Mutations in a minibinder designed against an HPt domain

A helical tyrosine, able both to hydrogen bond and to offer a ring for packing, marked a largely hydrophobic site on the target, an HPt domain-containing protein from the Bacteroidota/Chlorobiota group. All structures and binding effects described here were computed rather than measured.

Target sequence: MKTPYNYKFINTEYLYGVSENNDFLKKIFSLFKEQVQTLKKELPEFLNTKNYEDLAELIHKAKSSISIFGMTEQAESLKLLEKDIRNSLNPETYKDRIFDFISDCENAVSEIKILENTLS

Starting binder sequence: NKVKKAIERVKHLLKFVSGDEETIEAAVKILKKMSGDEKKAEKIVKLIAKIIAKDNLDKLQKFLIKAAKNGIKGETVVEILEEIAEENQ

Co-folded model of the target and the binder:
């Protein structure tokens, strides 16, 4: 029995358009949770040490990961952030943009956990 | 425009699970040939996801690359993907 929930961060219509198979969904959810842990550790670390090459590369990778979950607004924000970092533009904005993205990822993980409970 | 959606979904999926650009390009090439057959394009996406769920990514990648290179027709692509999706690994 599915419990209704209004998902704000993941796009369940988009995600189910890829597949409704429970084994597929569980595999993708596990991979995403693992990547969010890496992002939470490494994004602030690369930012604080001004390692902009690795920061841009990690943001590029994260963009691909959130796209499968239909997080279109976050993907566009990352595209613009990556471009700014690689061009050394607007560095005073990076911290807020990165932590807003991390917050969105944490909220997406919370929604994924809710969705996982409906798959049992 | 369900074929265009199918292309985007496959790109995101294969980039996320594999990252192999040759496989991604092959899948896109195959799906672009489905521009007049939305049902077939959607079925191909579902079959790719099923194959991934069964941990048959290696067979999927080899087939997609070969199918794109040889211009295999959409009906045959669906039939072979169905066969791969039914295998247990």
């Amino acid at each position: 029995m599915k419990t209704p929930y209004n998902y704000k961060f993941i796009n369940t219509e988009y995600l189910y358009g890829v597949s409704e198979n429970n084994d597929f969904l569980k595999k993708i959810f596990s991979l995403f949770k693992e990547q969010v842990q890496t992002l939470k550790k490494e994004l602030p670390e690369f930012l604080n040490t001004k390692n902009y090459e690795d920061l841009a590369e990690l943001i590029h990778k994260a963009k691909s990961s959130i796209s499968i979950f239909g997080m279109t607004e976050q993907a566009e924000s990352l595209k613009l952030l990556e471009k700014d970092i690689r061009n050394s533009l607007n560095p005073e904005t990076y911290k807020d943009r990165i932590f807003d993205f991390i917050s969105d990822c944490e909220n997406a993980v919370s929604e994924i956990k809710i969705l996982e409970n409906t798959l049992s | 425009n369900k074929v265009k959606k199918a292309i985007e979904r496959v790109k995101h999926l294969l980039k996320f699970v594999s990252g192999d650009e040759e496989t991604i390009e092959a899948a896109v090439k195959i799906l672009k040939k489905m521009s007049g057959d939305e049902k077939k394009a959607e079925k191909i996406v579902k079959l790719i996801a099923k194959i991934i769920a069964k941990d048959n990514l290696d067979k999927l990648q080899k087939f997609l690359i070969k199918a794109a290179k040889n211009g295999i027709k959409g009906e045959t692509v669906v039939e072979i993907l169905e066969e791969i999706a039914e295998e247990n690994q």

That tyrosine, Tyr14, was hydrogen bonded to His12 on the first helix of the 89-residue binder. From the same helix, Arg9, Leu13 and Phe16 reached target Val18, Phe24 and a hydrophobic patch around Leu31, respectively. The binder's third helix lay against target Phe24, and its loop residue Asp55 formed a salt bridge with target Lys27. Each mutant was made from, and compared with, the best design so far, called the template.

H12L was computed to be unfavorable. Binder His12 had packed on target Ser67 and Ile68 besides bonding to Tyr14. A leucine side chain cannot hydrogen bond, which may have mattered in this template, but the mutant had no reliable pose in which to check.

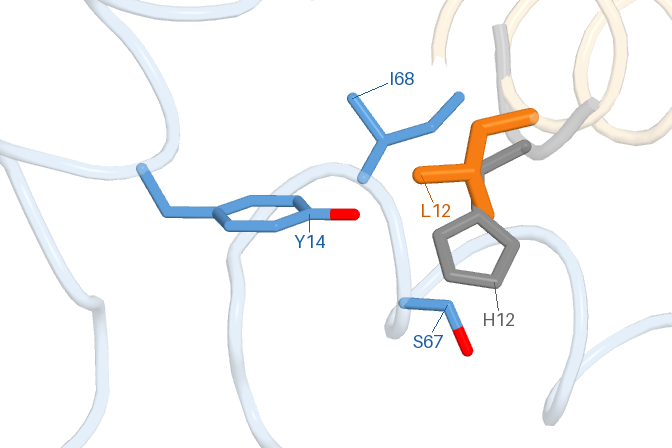
H12L near target Tyr14, Ser67 and Ile68, with the old side chain in gray, the new one in orange and target residues in blue. The close-ups each come from a single predicted structure, whose polar contacts are dashed; the discussion ignores those that don't recur across predictions.

R9L, G19L and A68G together came out far ahead in the prediction, and this mutant became the template. Binder Arg9 had rested on target Gly17 and Val18, whereas Leu9 met Tyr14 and Val18, a plausible match of nonpolar surfaces. Binder His12 gained packing on Tyr14 while leaving Ile68, and Phe16 reached target Gln35. Binder positions 19 and 68 made no lasting target contact, but the three mutations' contributions could not be separated.

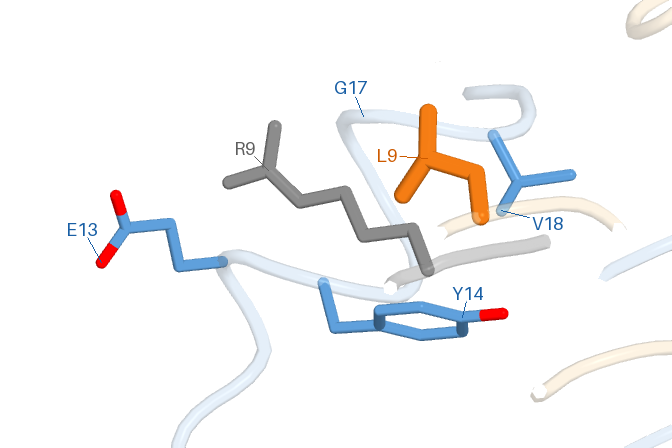
R9L beside target Tyr14, Gly17 and Val18.

With K15S, A49S and A53Y, predicted binding was greatly reduced, and no dependable pose emerged. Binder Lys15 had only grazed target Ser64, while Ala49 and Ala53 both lay on target Phe24, with Ala53 also touching Asp23. A hydroxyl at 49 or a bulky ring at 53 could have spoiled that close fit.

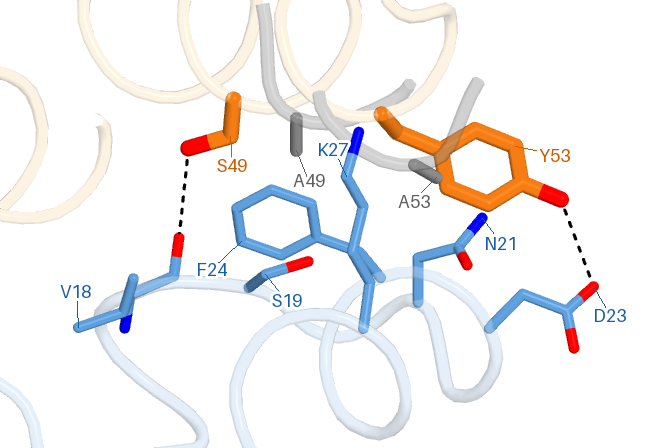
A53Y and A49S near target Asp23, Phe24 and Lys27.

The combination of F16V, K46P and I52L was strongly disfavored by the calculation and could not be placed with confidence. Binder Phe16 had spanned target Ile28, Leu31, Phe32, Gln35, Ser65, Ile68 and Phe69, an area valine is probably too short to cover. Binder Lys46 and Ile52 had been marginal contacts, although proline at 46 might also have distorted the third helix.

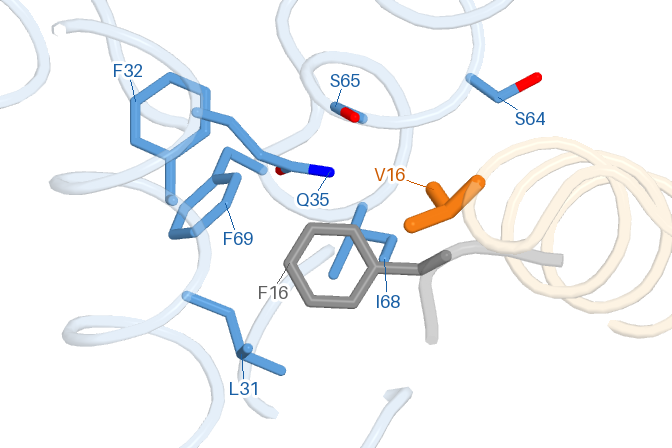
F16V among target Leu31, Phe32, Gln35, Ile68 and Phe69.

K15S with A53P came out far behind in the prediction. Binder Ser15 brushed target Ser64 as lysine had, and Pro53 kept the alanine's contacts with target Asp23 and Phe24, but binder Val45 lost its packing on target Val18. Proline lacks the amide hydrogen used in helical bonding and may have disturbed the third helix, though a cost from K15S was not excluded.

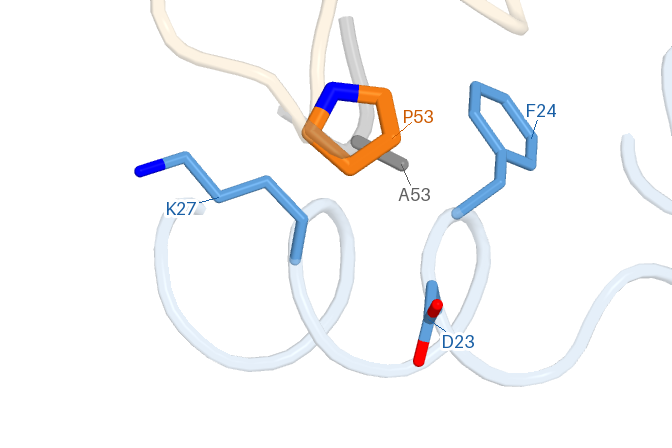
A53P beside target Asp23, Phe24 and Lys27.

Predicted binding was improved by M34L and Q89N, and both were carried forward. Neither binder position, 34 in the second helix or 89 at the chain's end, touched the target consistently before or after mutation. The contacts therefore did not explain the gain.

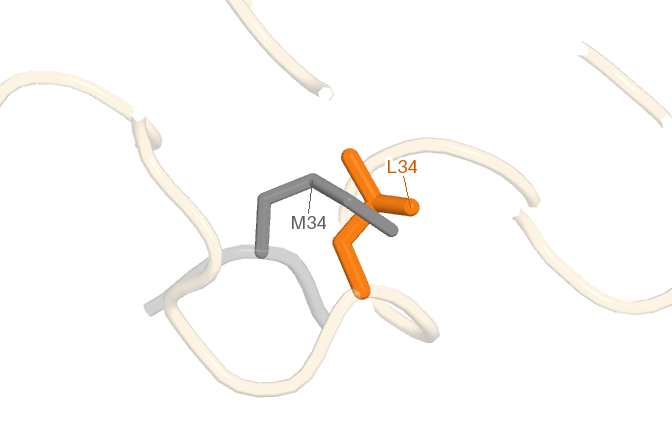
M34L, with no target residue close enough to be drawn.

A49W was computed to be highly unfavorable. Binder Ala49 had fitted against target Phe24 with only a methyl group, and the tryptophan mutant yielded no trustworthy pose. The likely reason was a lack of room for an indole ring between the third helix and the target.

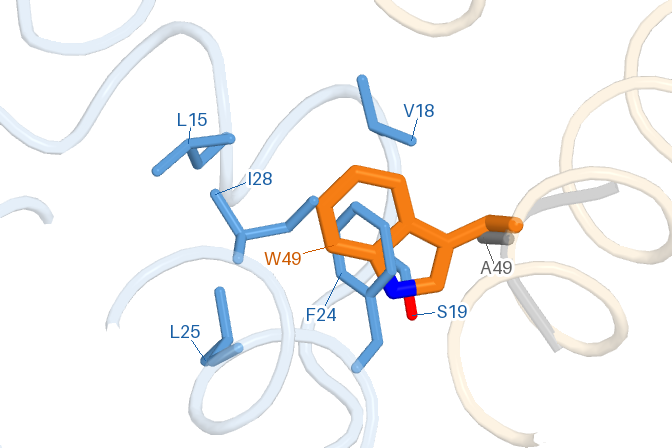
A49W laid onto the template's pose, near target Val18, Ser19, Phe24 and Ile28.

The calculation strongly disfavored D55E. Binder Glu55 kept both the packing and the salt bridge that aspartate had made with target Lys27, while a backbone hydrogen bond linking binder Leu13 and target Tyr14 disappeared. The longer side chain may have shifted the binder, but the contacts gave no clear account of so large an effect.

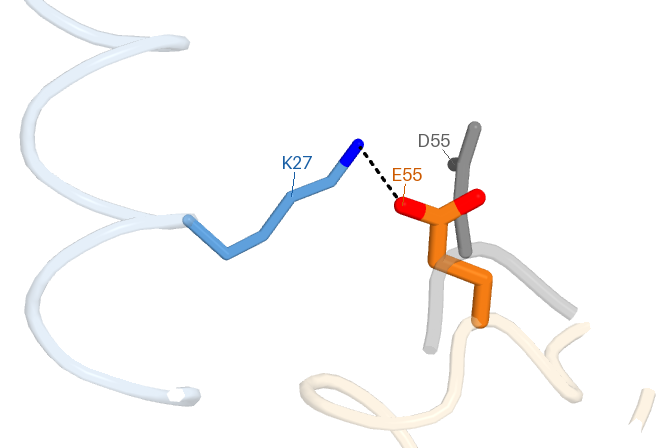
D55E opposite target Lys27.

For F16L, A49K and D55A combined, predicted binding was sharply reduced and the pose was unresolved. The binder gave up the ring that covered the target's Leu31 patch, the methyl group on target Phe24 and the charge paired with target Lys27. Any of these changes could have been responsible.

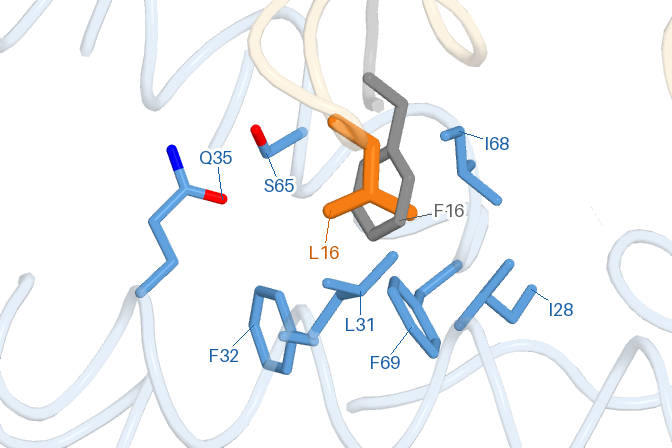
F16L among target Ile28, Leu31, Phe32, Ile68 and Phe69.

A49S on its own came out far behind in the prediction, with no reliable pose. Serine adds just a hydroxyl to the binder alanine that had packed on target Phe24, but it is more polar and less inclined to form helix. Taken with A49W, this suggested that the position needed to be both small and nonpolar.

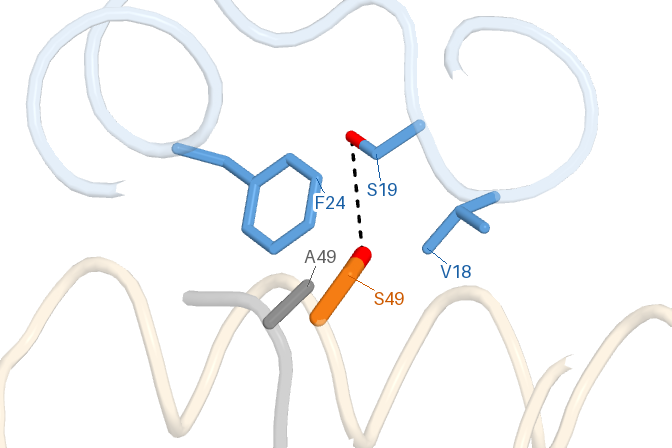
A49S near target Val18, Ser19 and Phe24.

L9E and D55G were jointly computed to be very unfavorable, and the binder's placement became uncertain. Glutamate introduced a charge where binder Leu9 had packed on target Tyr14 and Val18, and glycine removed the salt bridge to target Lys27. Both were plausible liabilities, and neither was tested alone.

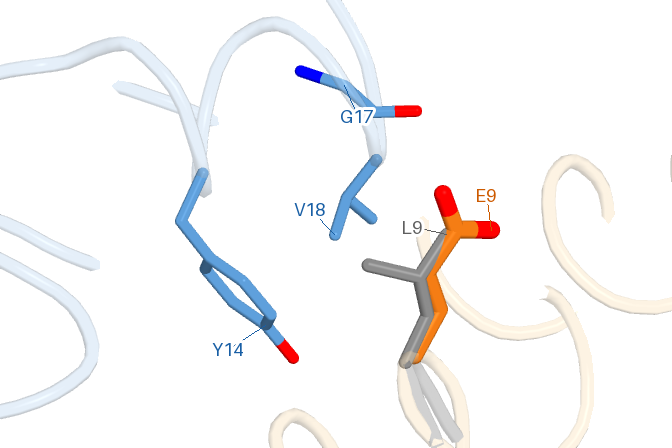
L9E laid onto the template's pose, beside target Tyr14, Gly17 and Val18.

H12L paired with I30S was heavily disfavored by the calculation. Binder Leu12 packed on target Tyr14 as histidine had, and Leu13 gained contacts with target Val18 and Ile68, while backbone hydrogen bonds between Tyr14 and binder Leu9 and Leu13 were lost. Binder position 30, in the second helix, had no stable target contact, so any effect of serine there was presumably on the binder's own fold.

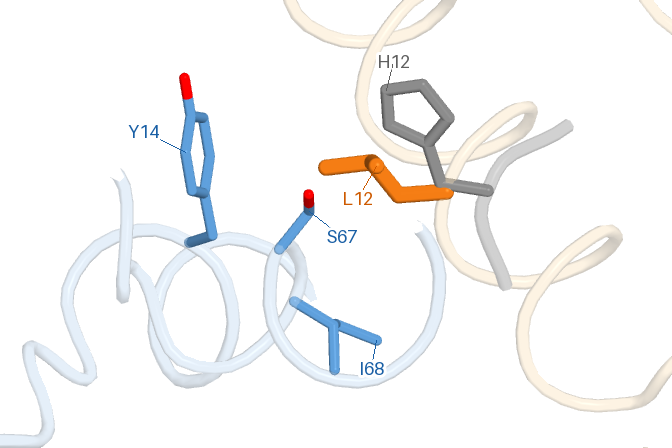
H12L, from the mutant also carrying I30S, near target Tyr14, Ser67 and Ile68.

L9Y with F16L greatly reduced predicted binding. Binder Tyr9 packed on target Tyr14, Gly17 and Val18, but Leu16 retained only target Ile28 and Ser65, losing Leu31, Phe32, Gln35, Ile68 and Phe69. New contacts, including binder Lys5 with Tyr14 and His12 with Ser67, evidently did not compensate. The shrunken footprint at 16 was the likelier cause, although L9Y could have contributed.

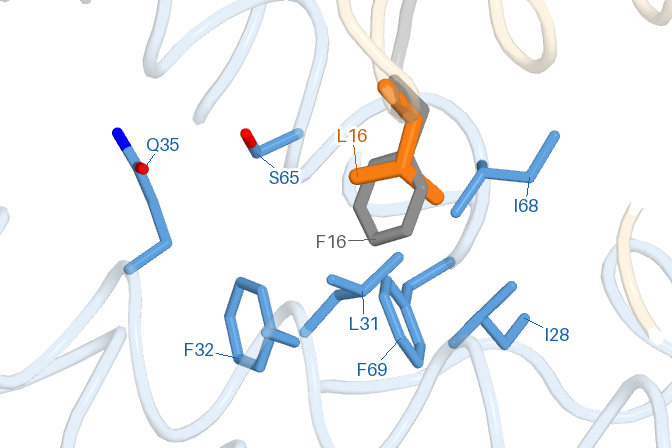
F16L, from the mutant also carrying L9Y, near target Ile28, Leu31, Phe32 and Ser65.

The mutant carrying L13Y and F16I came out far behind in the prediction and lacked a credible pose. Binder Leu13 had packed on target Phe24, where tyrosine may have been too large. At binder position 16, isoleucine was another aliphatic side chain that probably could not match the reach of a phenyl ring.

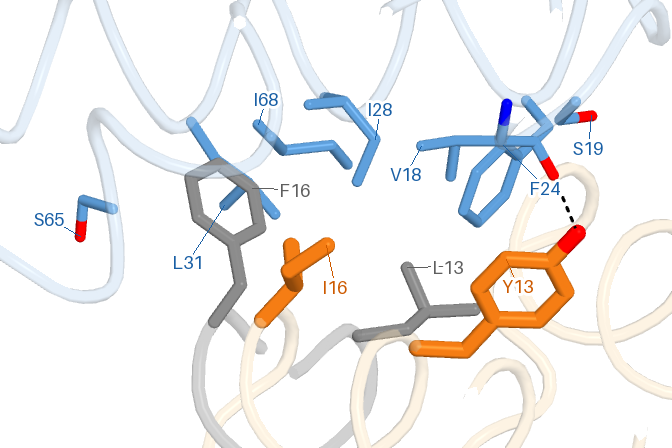
F16I and L13Y near target Phe24, Ile28, Leu31 and Ile68.

H12L alone, made on the current template, was strongly favored by the calculation and was carried forward. Binder His12 had packed only on target Tyr14, whereas Leu12 also reached Ser67 and Ile68. Binder Leu9 gained target Gly17 and Leu13 gained Ile68, apparently outweighing the loss of their backbone hydrogen bonds with Tyr14 and of binder Ile52's contact with Phe24.

The same mutation had been unfavorable in the starting design, where the histidine was hydrogen bonded to Tyr14 and Arg9 was its neighbor. Its value thus depended on the background, perhaps on having Leu9 one turn away. The comparison also singled out I30S as the damaging mutation in the earlier pair.

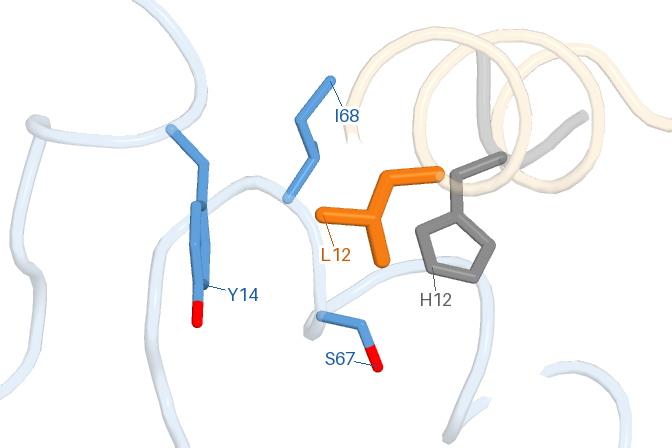
H12L on the updated template, beside target Tyr14, Ser67 and Ile68.

L13I was computed to be markedly unfavorable. Binder Ile13 stayed on target Phe24 but exchanged Ile68 for Val18. Binder Leu9 lost target Tyr14 and Gly17, and Phe16 lost Phe69, although Ile52 and Ala53 picked up target Phe24 and Asp23, respectively. Branching nearer the backbone probably changed how the first helix sat.

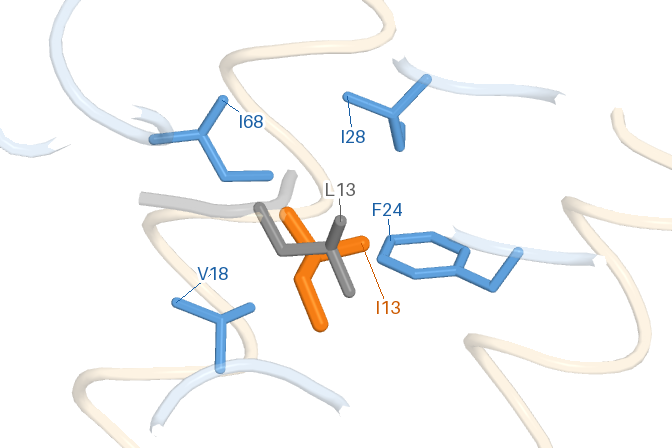
L13I among target Val18, Phe24, Ile28 and Ile68.

The best design overall carried R9L, H12L, G19L, M34L, A68G and Q89N. It came out far ahead of the starting design in the prediction, and its interface was modelled with confidence.

Final binder sequence: NKVKKAIELVKLLLKFVSLDEETIEAAVKILKKLSGDEKKAEKIVKLIAKIIAKDNLDKLQKFLIKAGKNGIKGETVVEILEEIAEENN

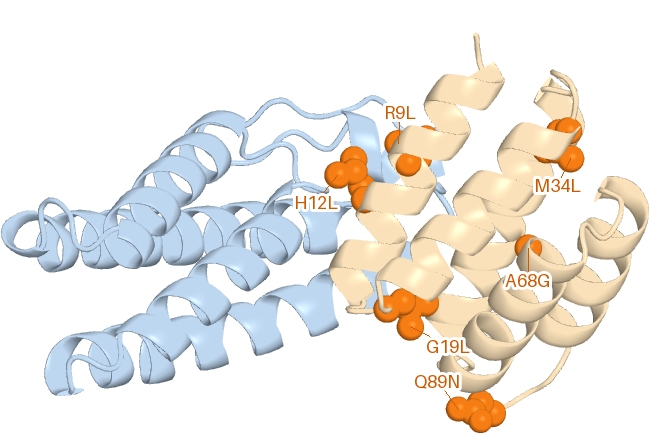
The final complex, with the target in pale blue, the binder in pale orange and side chains that differ from the start as orange spheres.

For this target, the predictions favored a hydrophobic stripe along the binder's first helix: Leu9 on target Tyr14, Gly17 and Val18, Leu12 on Tyr14, Ser67 and Ile68, and Leu13 on Phe24 and Ile68. Leu12 helped only after other mutations were in place. Binder Phe16 made the broadest contact, covering the patch around target Leu31, Phe32 and Phe69. On the binder's third helix, Val45 met target Val18, and the calculation preferred small, nonpolar alanines at 49 and 53 against Phe24, followed by loop Asp55 paired with Lys27.

The predictions argued against isoleucine at binder position 13, bulk or polarity at 49, glutamate at 55 and serine at 30, away from the interface. Aliphatic replacements for Phe16, a negative charge at 9, tyrosine at 9, 13 or 53, proline in the third helix and removal of the charge at 55 also appeared best avoided, although these were seen only alongside other mutations.